# Nanobody mutations at the acyl-CoA thioesterase interface

Target, an acyl-CoA thioesterase from Pseudomonadota: MPADTNAYGDIFGGWLVSLMDAAAGLIAARRAKGRAVTVAMDGMQFLHPVKVGDEVSVYGEITRVGRTSMTIQVEAWRRLRESEDTCKVTEAVFTFVAIDENGRPRPVGG

Starting nanobody (VHH): QVQLQESGGGLVQAGGSLRLSCAASGSSISNAPVGWYRQAPGKQREFVAISLIGASIYAGSVKGRFTISRDNAKNTVYLQMNSLEPEDTAVYYCNVELDGKEYWGQGTQVTVSA

Predicted complex (target, then binder):
Amino acid sequence: MPADTNAYGDIFGGWLVSLMDAAAGLIAARRAKGRAVTVAMDGMQFLHPVKVGDEVSVYGEITRVGRTSMTIQVEAWRRLRESEDTCKVTEAVFTFVAIDENGRPRPVGG
Amino acid sequence: QVQLQESGGGLVQAGGSLRLSCAASGSSISNAPVGWYRQAPGKQREFVAISLIGASIYAGSVKGRFTISRDNAKNTVYLQMNSLEPEDTAVYYCNVELDGKEYWGQGTQVTVSA
């Protein structure tokens, strides 16, 4: 994680995107009761920087379930260390597809 | 080999708070993803919160109300639930993934009355 900072101590957006993808992936995998993979990320907005020492909280919510796909709204928020102040730093919409053991799309199911 | 025991559930009035505990035995969970899930009657089990190293992940429905935390010395993960609503009523389960295998607790009932 320290290697994911720029010269000013800000965390690179790539690390934050990876965290958001992991969070959405966990949500998708549980909904599909199995493996799911990212197929799209839409509307990615980097609203505020995240600095070393900030607490990061990621929020995810499934907004749509199709036959094989799941649409998940994801937000990342920071809290300044030892503070009650929080702000949204990134948001995006992730699309995951449920896959079978051969990596092929399968129904999400019930 | 790994066993998880949830505790801290109960009956509480809307607006109240509860703190759930997930105590692990058999292996350390200090570096493992540990999460809380819940299942209301007649509904699918849904994600609530997951603790990772350096970050916490929450379902949108509990944003600002629930906080996950760890006490590595006690090999225990907590879920602090504030501003509880009747819709939070469910059996809450702890989950850990270690060495590619998932472990689940038996669950603790949370009931929020209006």

The site combines a target strand with a neighbouring helical surface. Binder S56, Y58 and G60 make backbone hydrogen bonds along target V56, V58 and G60. On the helical side, binder A55, I57, I50, F47 and Y37 rest against target L19, A23, L26, I27 and R30, respectively. Binder K63 forms a salt bridge with target E75.

All structures and effects on binding here are computed predictions, not measurements.

## Trial 1: Y58H

Of the starting design and its Y58H variant, the better predicted binder is the starting design. In CDR2, Y58 lays its ring against target S57 and Y59 while its backbone pairs with the strand. With histidine, the model finds no reliable binding pose. The smaller, more polar ring may cover the strand less well.

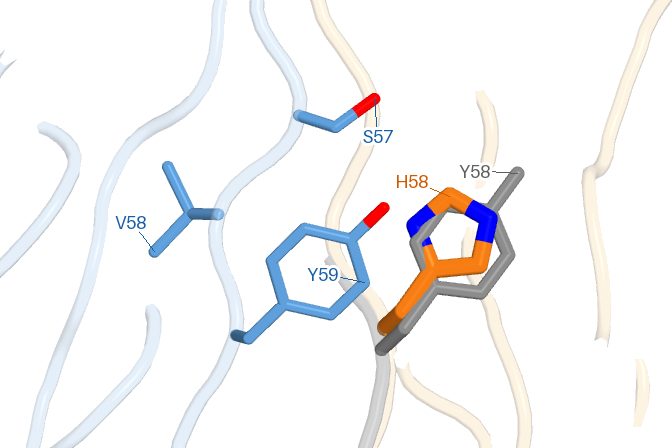
Y58H near target S57, V58 and Y59, with the old side chain gray, the new one orange and target residues blue. Here and below, any dashes link polar atoms that lie close in one sampled model; a bond that most other predictions lack is treated as absent in the text.

## Trial 2: A55V

Grafting A55V onto the starting design loosens its predicted grip. The CDR2 alanine touches target L19, whereas the valine variant cannot be placed with confidence. A branched side chain may be awkward so close to the paired backbones.

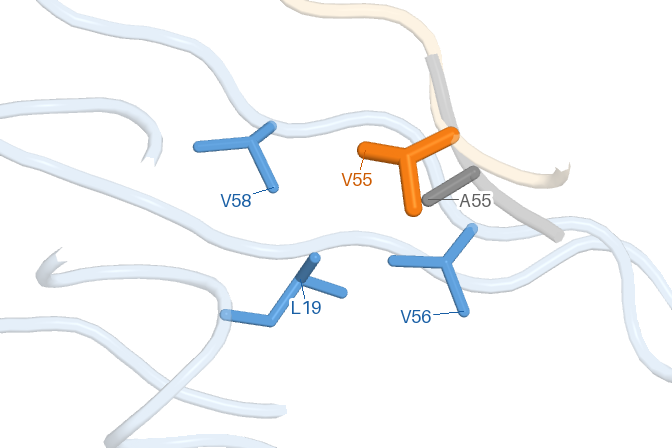
A55V beside target L19, V56 and V58.

## Trial 3: I53R/A59N

Introduced into the starting design, I53R/A59N is a large improvement for predicted binding. In CDR2, I53 has no lasting contact, but R53 hydrogen bonds to target S18 and lies against target L19. Binder position 59 only grazes target G60 before and after. Elsewhere, binder L52 gains contact with target L19 and A22, and binder E97 forms a salt bridge with target R30.

Arginine's long stem and polar tip suit a leucine next to a serine, although this trial cannot separate the two mutations. Both are carried forward in the running best.

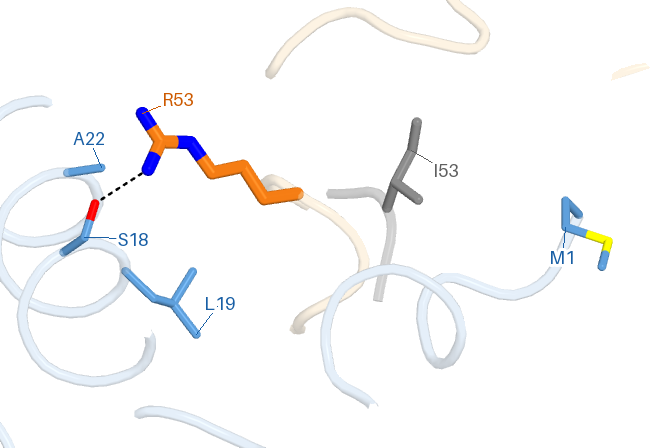
I53R with target M1, S18, L19 and A22.

## Trial 4: K101T

Between the running best and its K101T variant, neither is clearly the better predicted binder. This CDR3 position makes no persistent target contact as lysine or threonine, which probably explains why length and charge matter little. K101 stays.

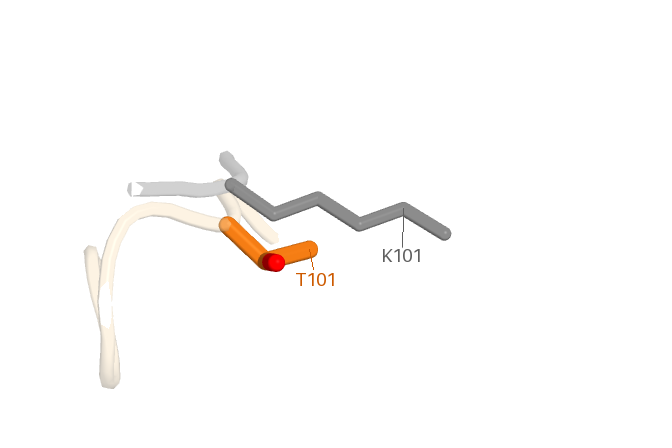
K101T, with no target residue near enough to draw.

## Trial 5: I57L

Adding I57L to the running best greatly weakens its modelled hold. In CDR2, I57 contacts target A23 and V58, while leucine keeps only A23. Binder L52 also leaves target L19, and binder E97 and E102 lose target R30. Moving the side chain's branch point appears to upset the surrounding fit in this design.

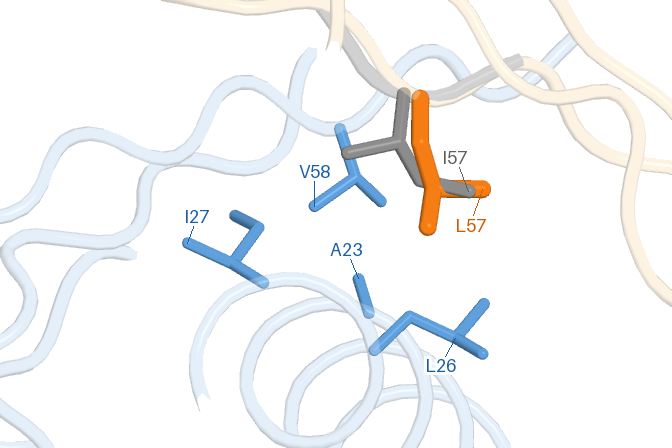
I57L among target A23, L26, I27 and V58.

## Trial 6: L52V

In this binder, L52V is a large setback for predicted binding. The CDR2 leucine spans target L19, A22 and A23, but valine merely brushes L19, suggesting it is too short for this hydrophobic patch. Binder R53 loses its packing against target L19, and the salt bridge from binder E97 disappears. Binder Q44 trades a hydrogen bond to the target G110 backbone for contact with target K33.

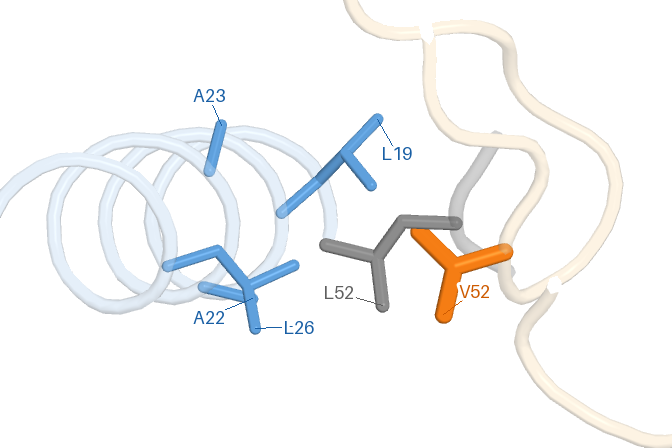
L52V facing target L19, A22, A23 and L26.

## Trial 7: G54A/Y58G

Of the running best and the G54A/Y58G variant, the running best is predicted to bind far better. Binder G54 has no stable target contact, whereas binder Y58 pairs with the strand and leans on target Y59. The variant has no dependable pose. Glycine at 58 removes the ring and makes the backbone more flexible, a plausible cause, though G54A may contribute.

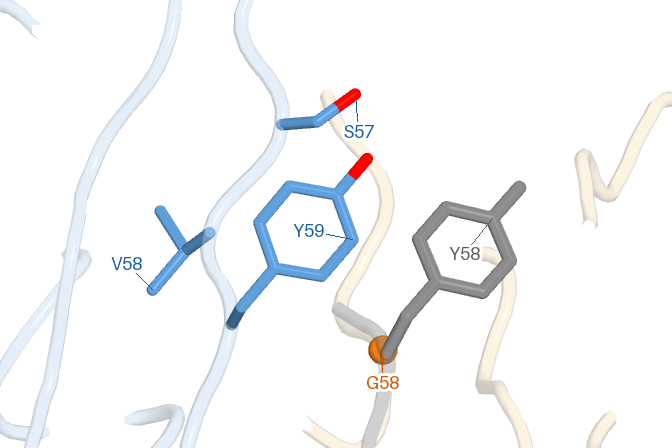
Y58G beside target S57, V58 and Y59.

## Trial 8: I50N

Grafting I50N onto the running best improves its predicted grip. This CDR2 position touches target L26 as either isoleucine or the smaller, polar asparagine. Binder Q44 gains contact with target K33, while binder I57 loses target V58 and binder E97 and E102 lose target R30.

These contacts do not readily explain the gain, but they suggest that the E97 salt bridge is dispensable. I50N is carried forward with I53R/A59N.

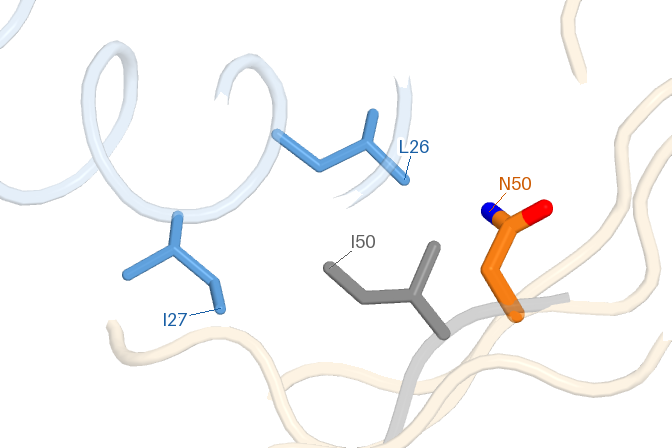
I50N next to target L26 and I27.

## Trial 9: A55G/S56D

Introduced together, A55G/S56D is a major setback for computed binding. Binder A55 sits against target L19 and V56, while glycine only skims these and target W15. Binder D56 keeps the serine's backbone hydrogen bond to target V58 but loses that to target V56. Binder R53 lets go of target S18, although binder I57 gains target L19 and A22.

Losing the methyl group, placing a charge on the pairing strand, or both may unsettle this part of CDR2.

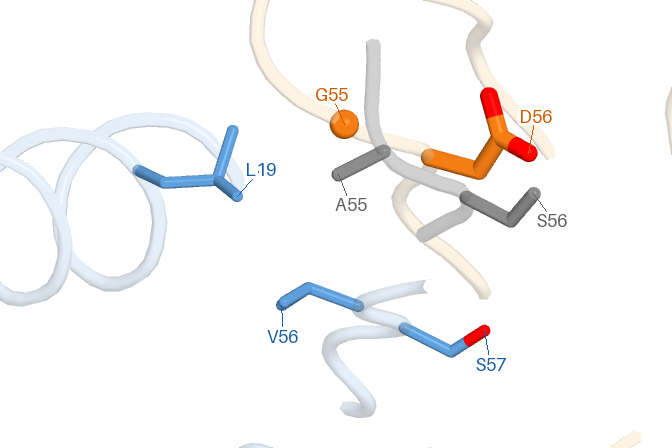
A55G/S56D with target L19, V56 and S57.

## Trial 10: Y58R

Set against the Y58R variant, the running best is by far the better predicted binder. Tyrosine provides backbone pairing and contact with target Y59, while arginine leaves the complex without a trustworthy pose. A flexible, charged chain seems a poor substitute for the broad ring.

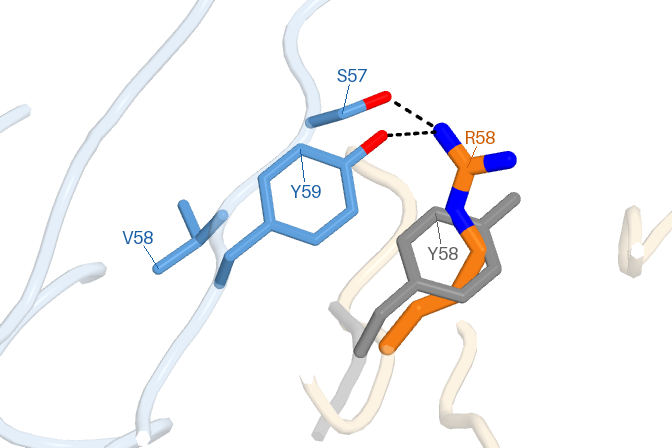
Y58R near target S57, V58 and Y59.

## Trial 11: L52V

Placing L52V on the running best, which now carries N50, loosens its modelled grip. Leucine's packing against target L19 again dwindles to a glancing touch. A loss in both backgrounds supports the idea that binder position 52 needs leucine's reach.

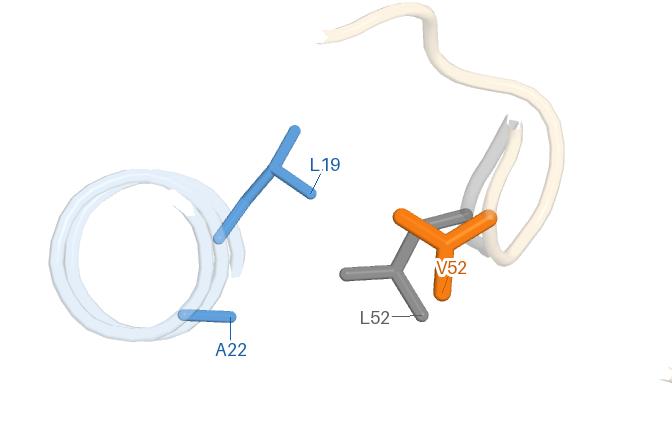
L52V beside target L19 and A22.

## Trial 12: A55L

In this binder, A55L is a large setback for expected binding. Leucine keeps alanine's contacts with target L19 and V56 and adds target V58, and binder Y37 gains a hydrogen bond to target R30. However, binder L52 loses target L19, binder R53 loses its hydrogen bond to target S18, and binder S56 unpairs from target V56.

The added bulk apparently displaces its neighbours. Together with A55V, this suggests there is little room beyond a methyl group.

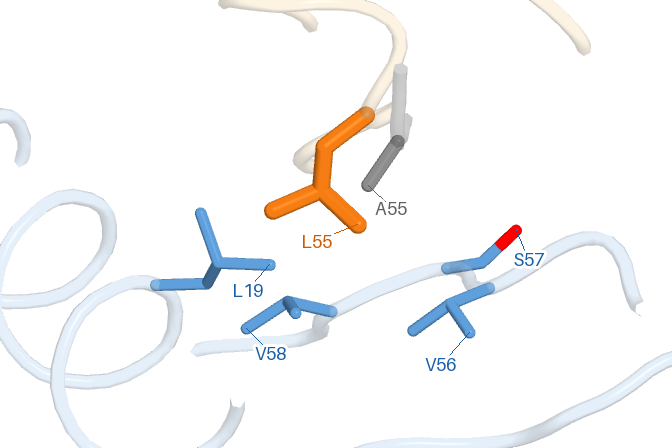
A55L among target L19, V56, S57 and V58.

## Trial 13: I57L

Of the running best and its I57L variant, the better predicted binder is the variant. Here isoleucine contacts only target A23, while leucine reaches target L19, A22, A23 and V58, bridging helix and strand. I57L is carried forward.

The same mutation fares much worse in trial 5, and the two backgrounds differ only by I50N. Asparagine at binder position 50 may leave room for leucine to settle where isoleucine at 50 does not. A rejected mutation can be worth retesting once a neighbour changes.

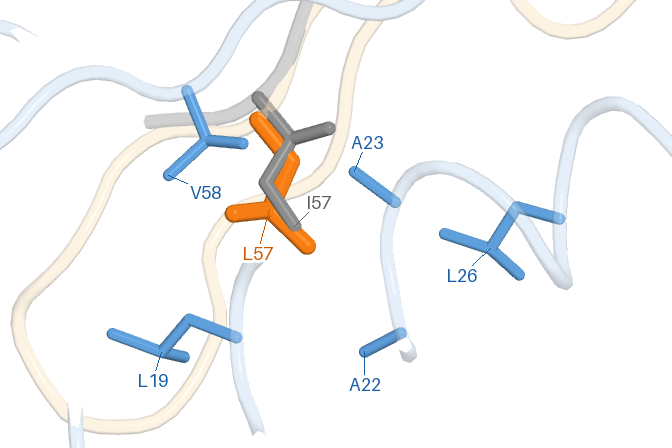
I57L with target L19, A22, A23, L26 and V58.

## Trial 14: L57P

Grafting L57P onto the running best sharply loosens its predicted grip. Leucine's bridge between helix and strand gives way to a complex with no reliable arrangement. Proline has less reach and constrains the backbone, which probably disrupts the pairing made by binder S56 and Y58 on either side.

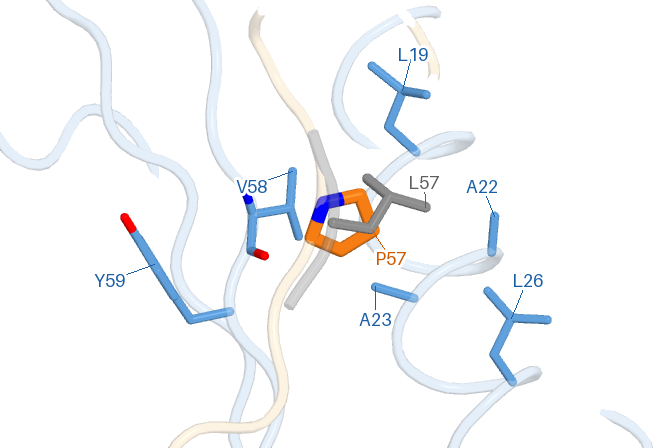
L57P, laid onto the earlier design's pose, near target L19, A22, A23 and V58.

## Trial 15: R53P/L57I

Introduced into this binder, R53P/L57I is a severe setback for predicted binding. Proline keeps neither arginine's hydrogen bond to target S18 nor its contact with target L19. Isoleucine retains target L19 and A23 but gives up A22 and V58. Binder L52 and A55 also lose target L19 and V56, respectively. Both mutated positions shed contacts, so both may share responsibility.

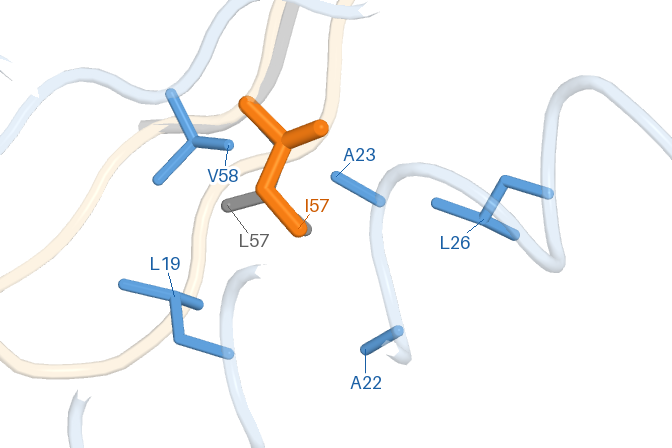
L57I facing target L19, A22, A23, L26 and V58.

## Trial 16: L57F/N59Q

Between the running best and the L57F/N59Q variant, the prediction strongly favors the running best. Phenylalanine holds target A23 and V58 but misses L19 and A22. Binder position 59 remains marginal, skimming target Y59 and G60 instead of I27 and G60. Binder F47 loses target L26, and binder L52 loses target L19. The rigid ring may be too bulky here, though its effect is not isolated from N59Q.

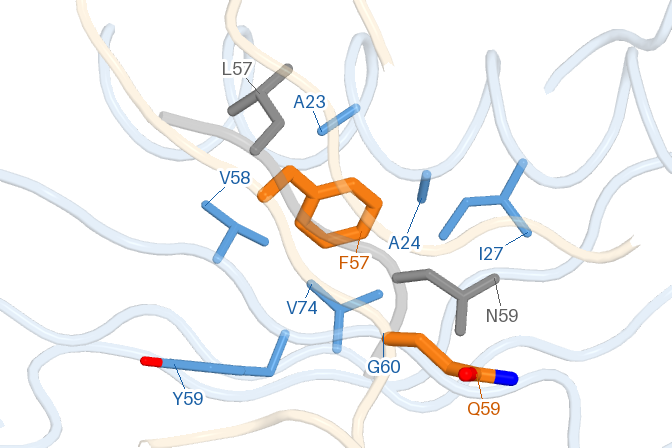
L57F/N59Q near target A23, I27, V58, Y59 and G60.

## Trial 17: Y58M

Adding Y58M to the running best greatly weakens its computed hold. Methionine preserves the backbone hydrogen bonds to target V58 and G60 and the contact with target Y59. It no longer covers target S57, which binder S56 now touches. Such modest changes do not fully explain the large loss, but the result fits a preference for tyrosine's broad, flat ring.

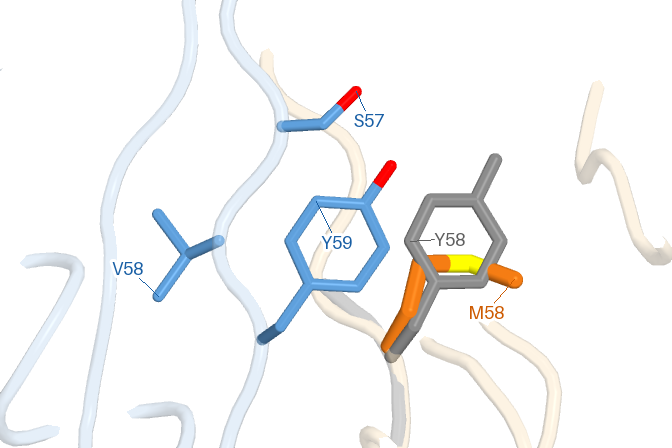
Y58M alongside target S57, V58 and Y59.

## Trial 18: L57K

In this binder, L57K is a large setback for modelled binding. Leucine nestles among target L19, A22, A23 and V58, whereas the lysine variant has no convincing pose. These nonpolar side chains offer no partner for a charge, so burying lysine is probably costly.

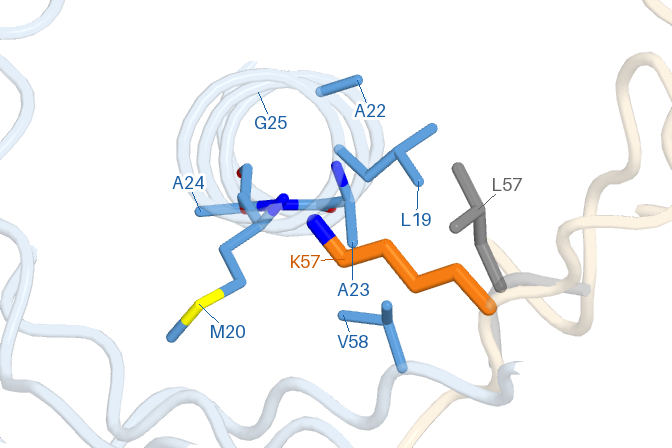
L57K, laid onto the earlier design's pose, among target L19, A22, A23 and V58.

## Trial 19: R53I/L57I

Of the running best and the R53I/L57I variant, the running best is much the better predicted binder. Restoring isoleucine at 53 removes the contacts with target S18 and L19, and restoring it at 57 keeps the helix contacts but loses target V58. Binder L52 again loses target L19, and binder A55 loses target V56.

Undoing I57L alone would only reverse the more moderate gain of trial 13, so this larger drop suggests that R53 contributes in its own right.

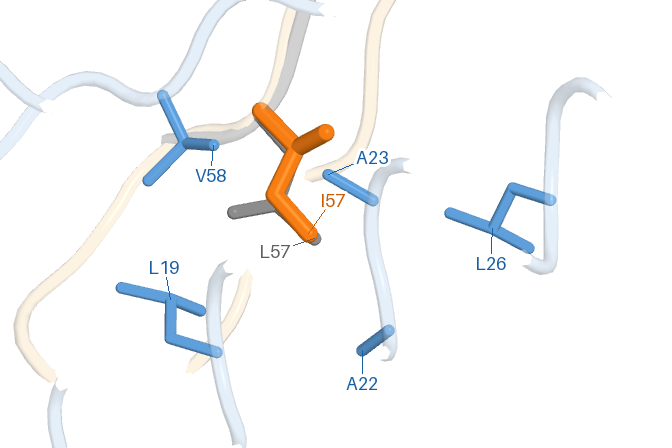
L57I beside target L19, A22, A23, L26 and V58.

## I50N/I53R/I57L/A59N

The overall best design comes from trial 13 and carries I50N/I53R/I57L/A59N. It is predicted to bind far better than the start, and its interface is modelled with confidence.

Final sequence: QVQLQESGGGLVQAGGSLRLSCAASGSSISNAPVGWYRQAPGKQREFVANSLRGASLYNGSVKGRFTISRDNAKNTVYLQMNSLEPEDTAVYYCNVELDGKEYWGQGTQVTVSA

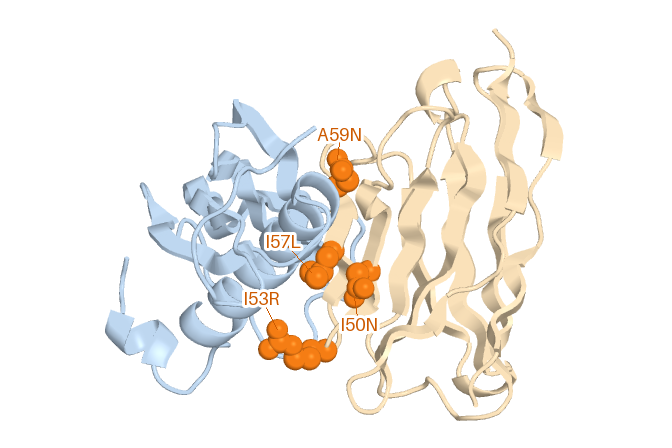
The whole final complex, with the target pale blue, the binder pale orange and the side chains changed by I50N/I53R/I57L/A59N as orange spheres.

## What this target wants from a binder

The predictions favor an interface led by CDR2, with binder S56, Y58 and framework G60 paired along the target strand. Other framework residues surround it: binder F47 meets target L26 and I27, binder Y37 and W104 meet target R30, binder Q44 reaches target K33 and G110, and binder K63 pairs with target E75.

Within CDR2, they favor leucine at 52 to reach target L19, arginine at 53 to engage target S18 and L19, a small alanine at 55, and tyrosine at 58 to cover the strand. Binder position 57 suits a medium-sized aliphatic side chain, with leucine preferred when 50 is asparagine and isoleucine preferred when 50 is isoleucine.

They disfavor shortening binder residue 52, enlarging 55, replacing the tyrosine at 58, or putting proline or lysine at 57. Phenylalanine at 57, glycine at 55 and aspartate at 56 are also suspect, though each appears only alongside another mutation. New contacts are unlikely to improve predicted binding if they cost the backbone pairing or the fit around target S18 and L19.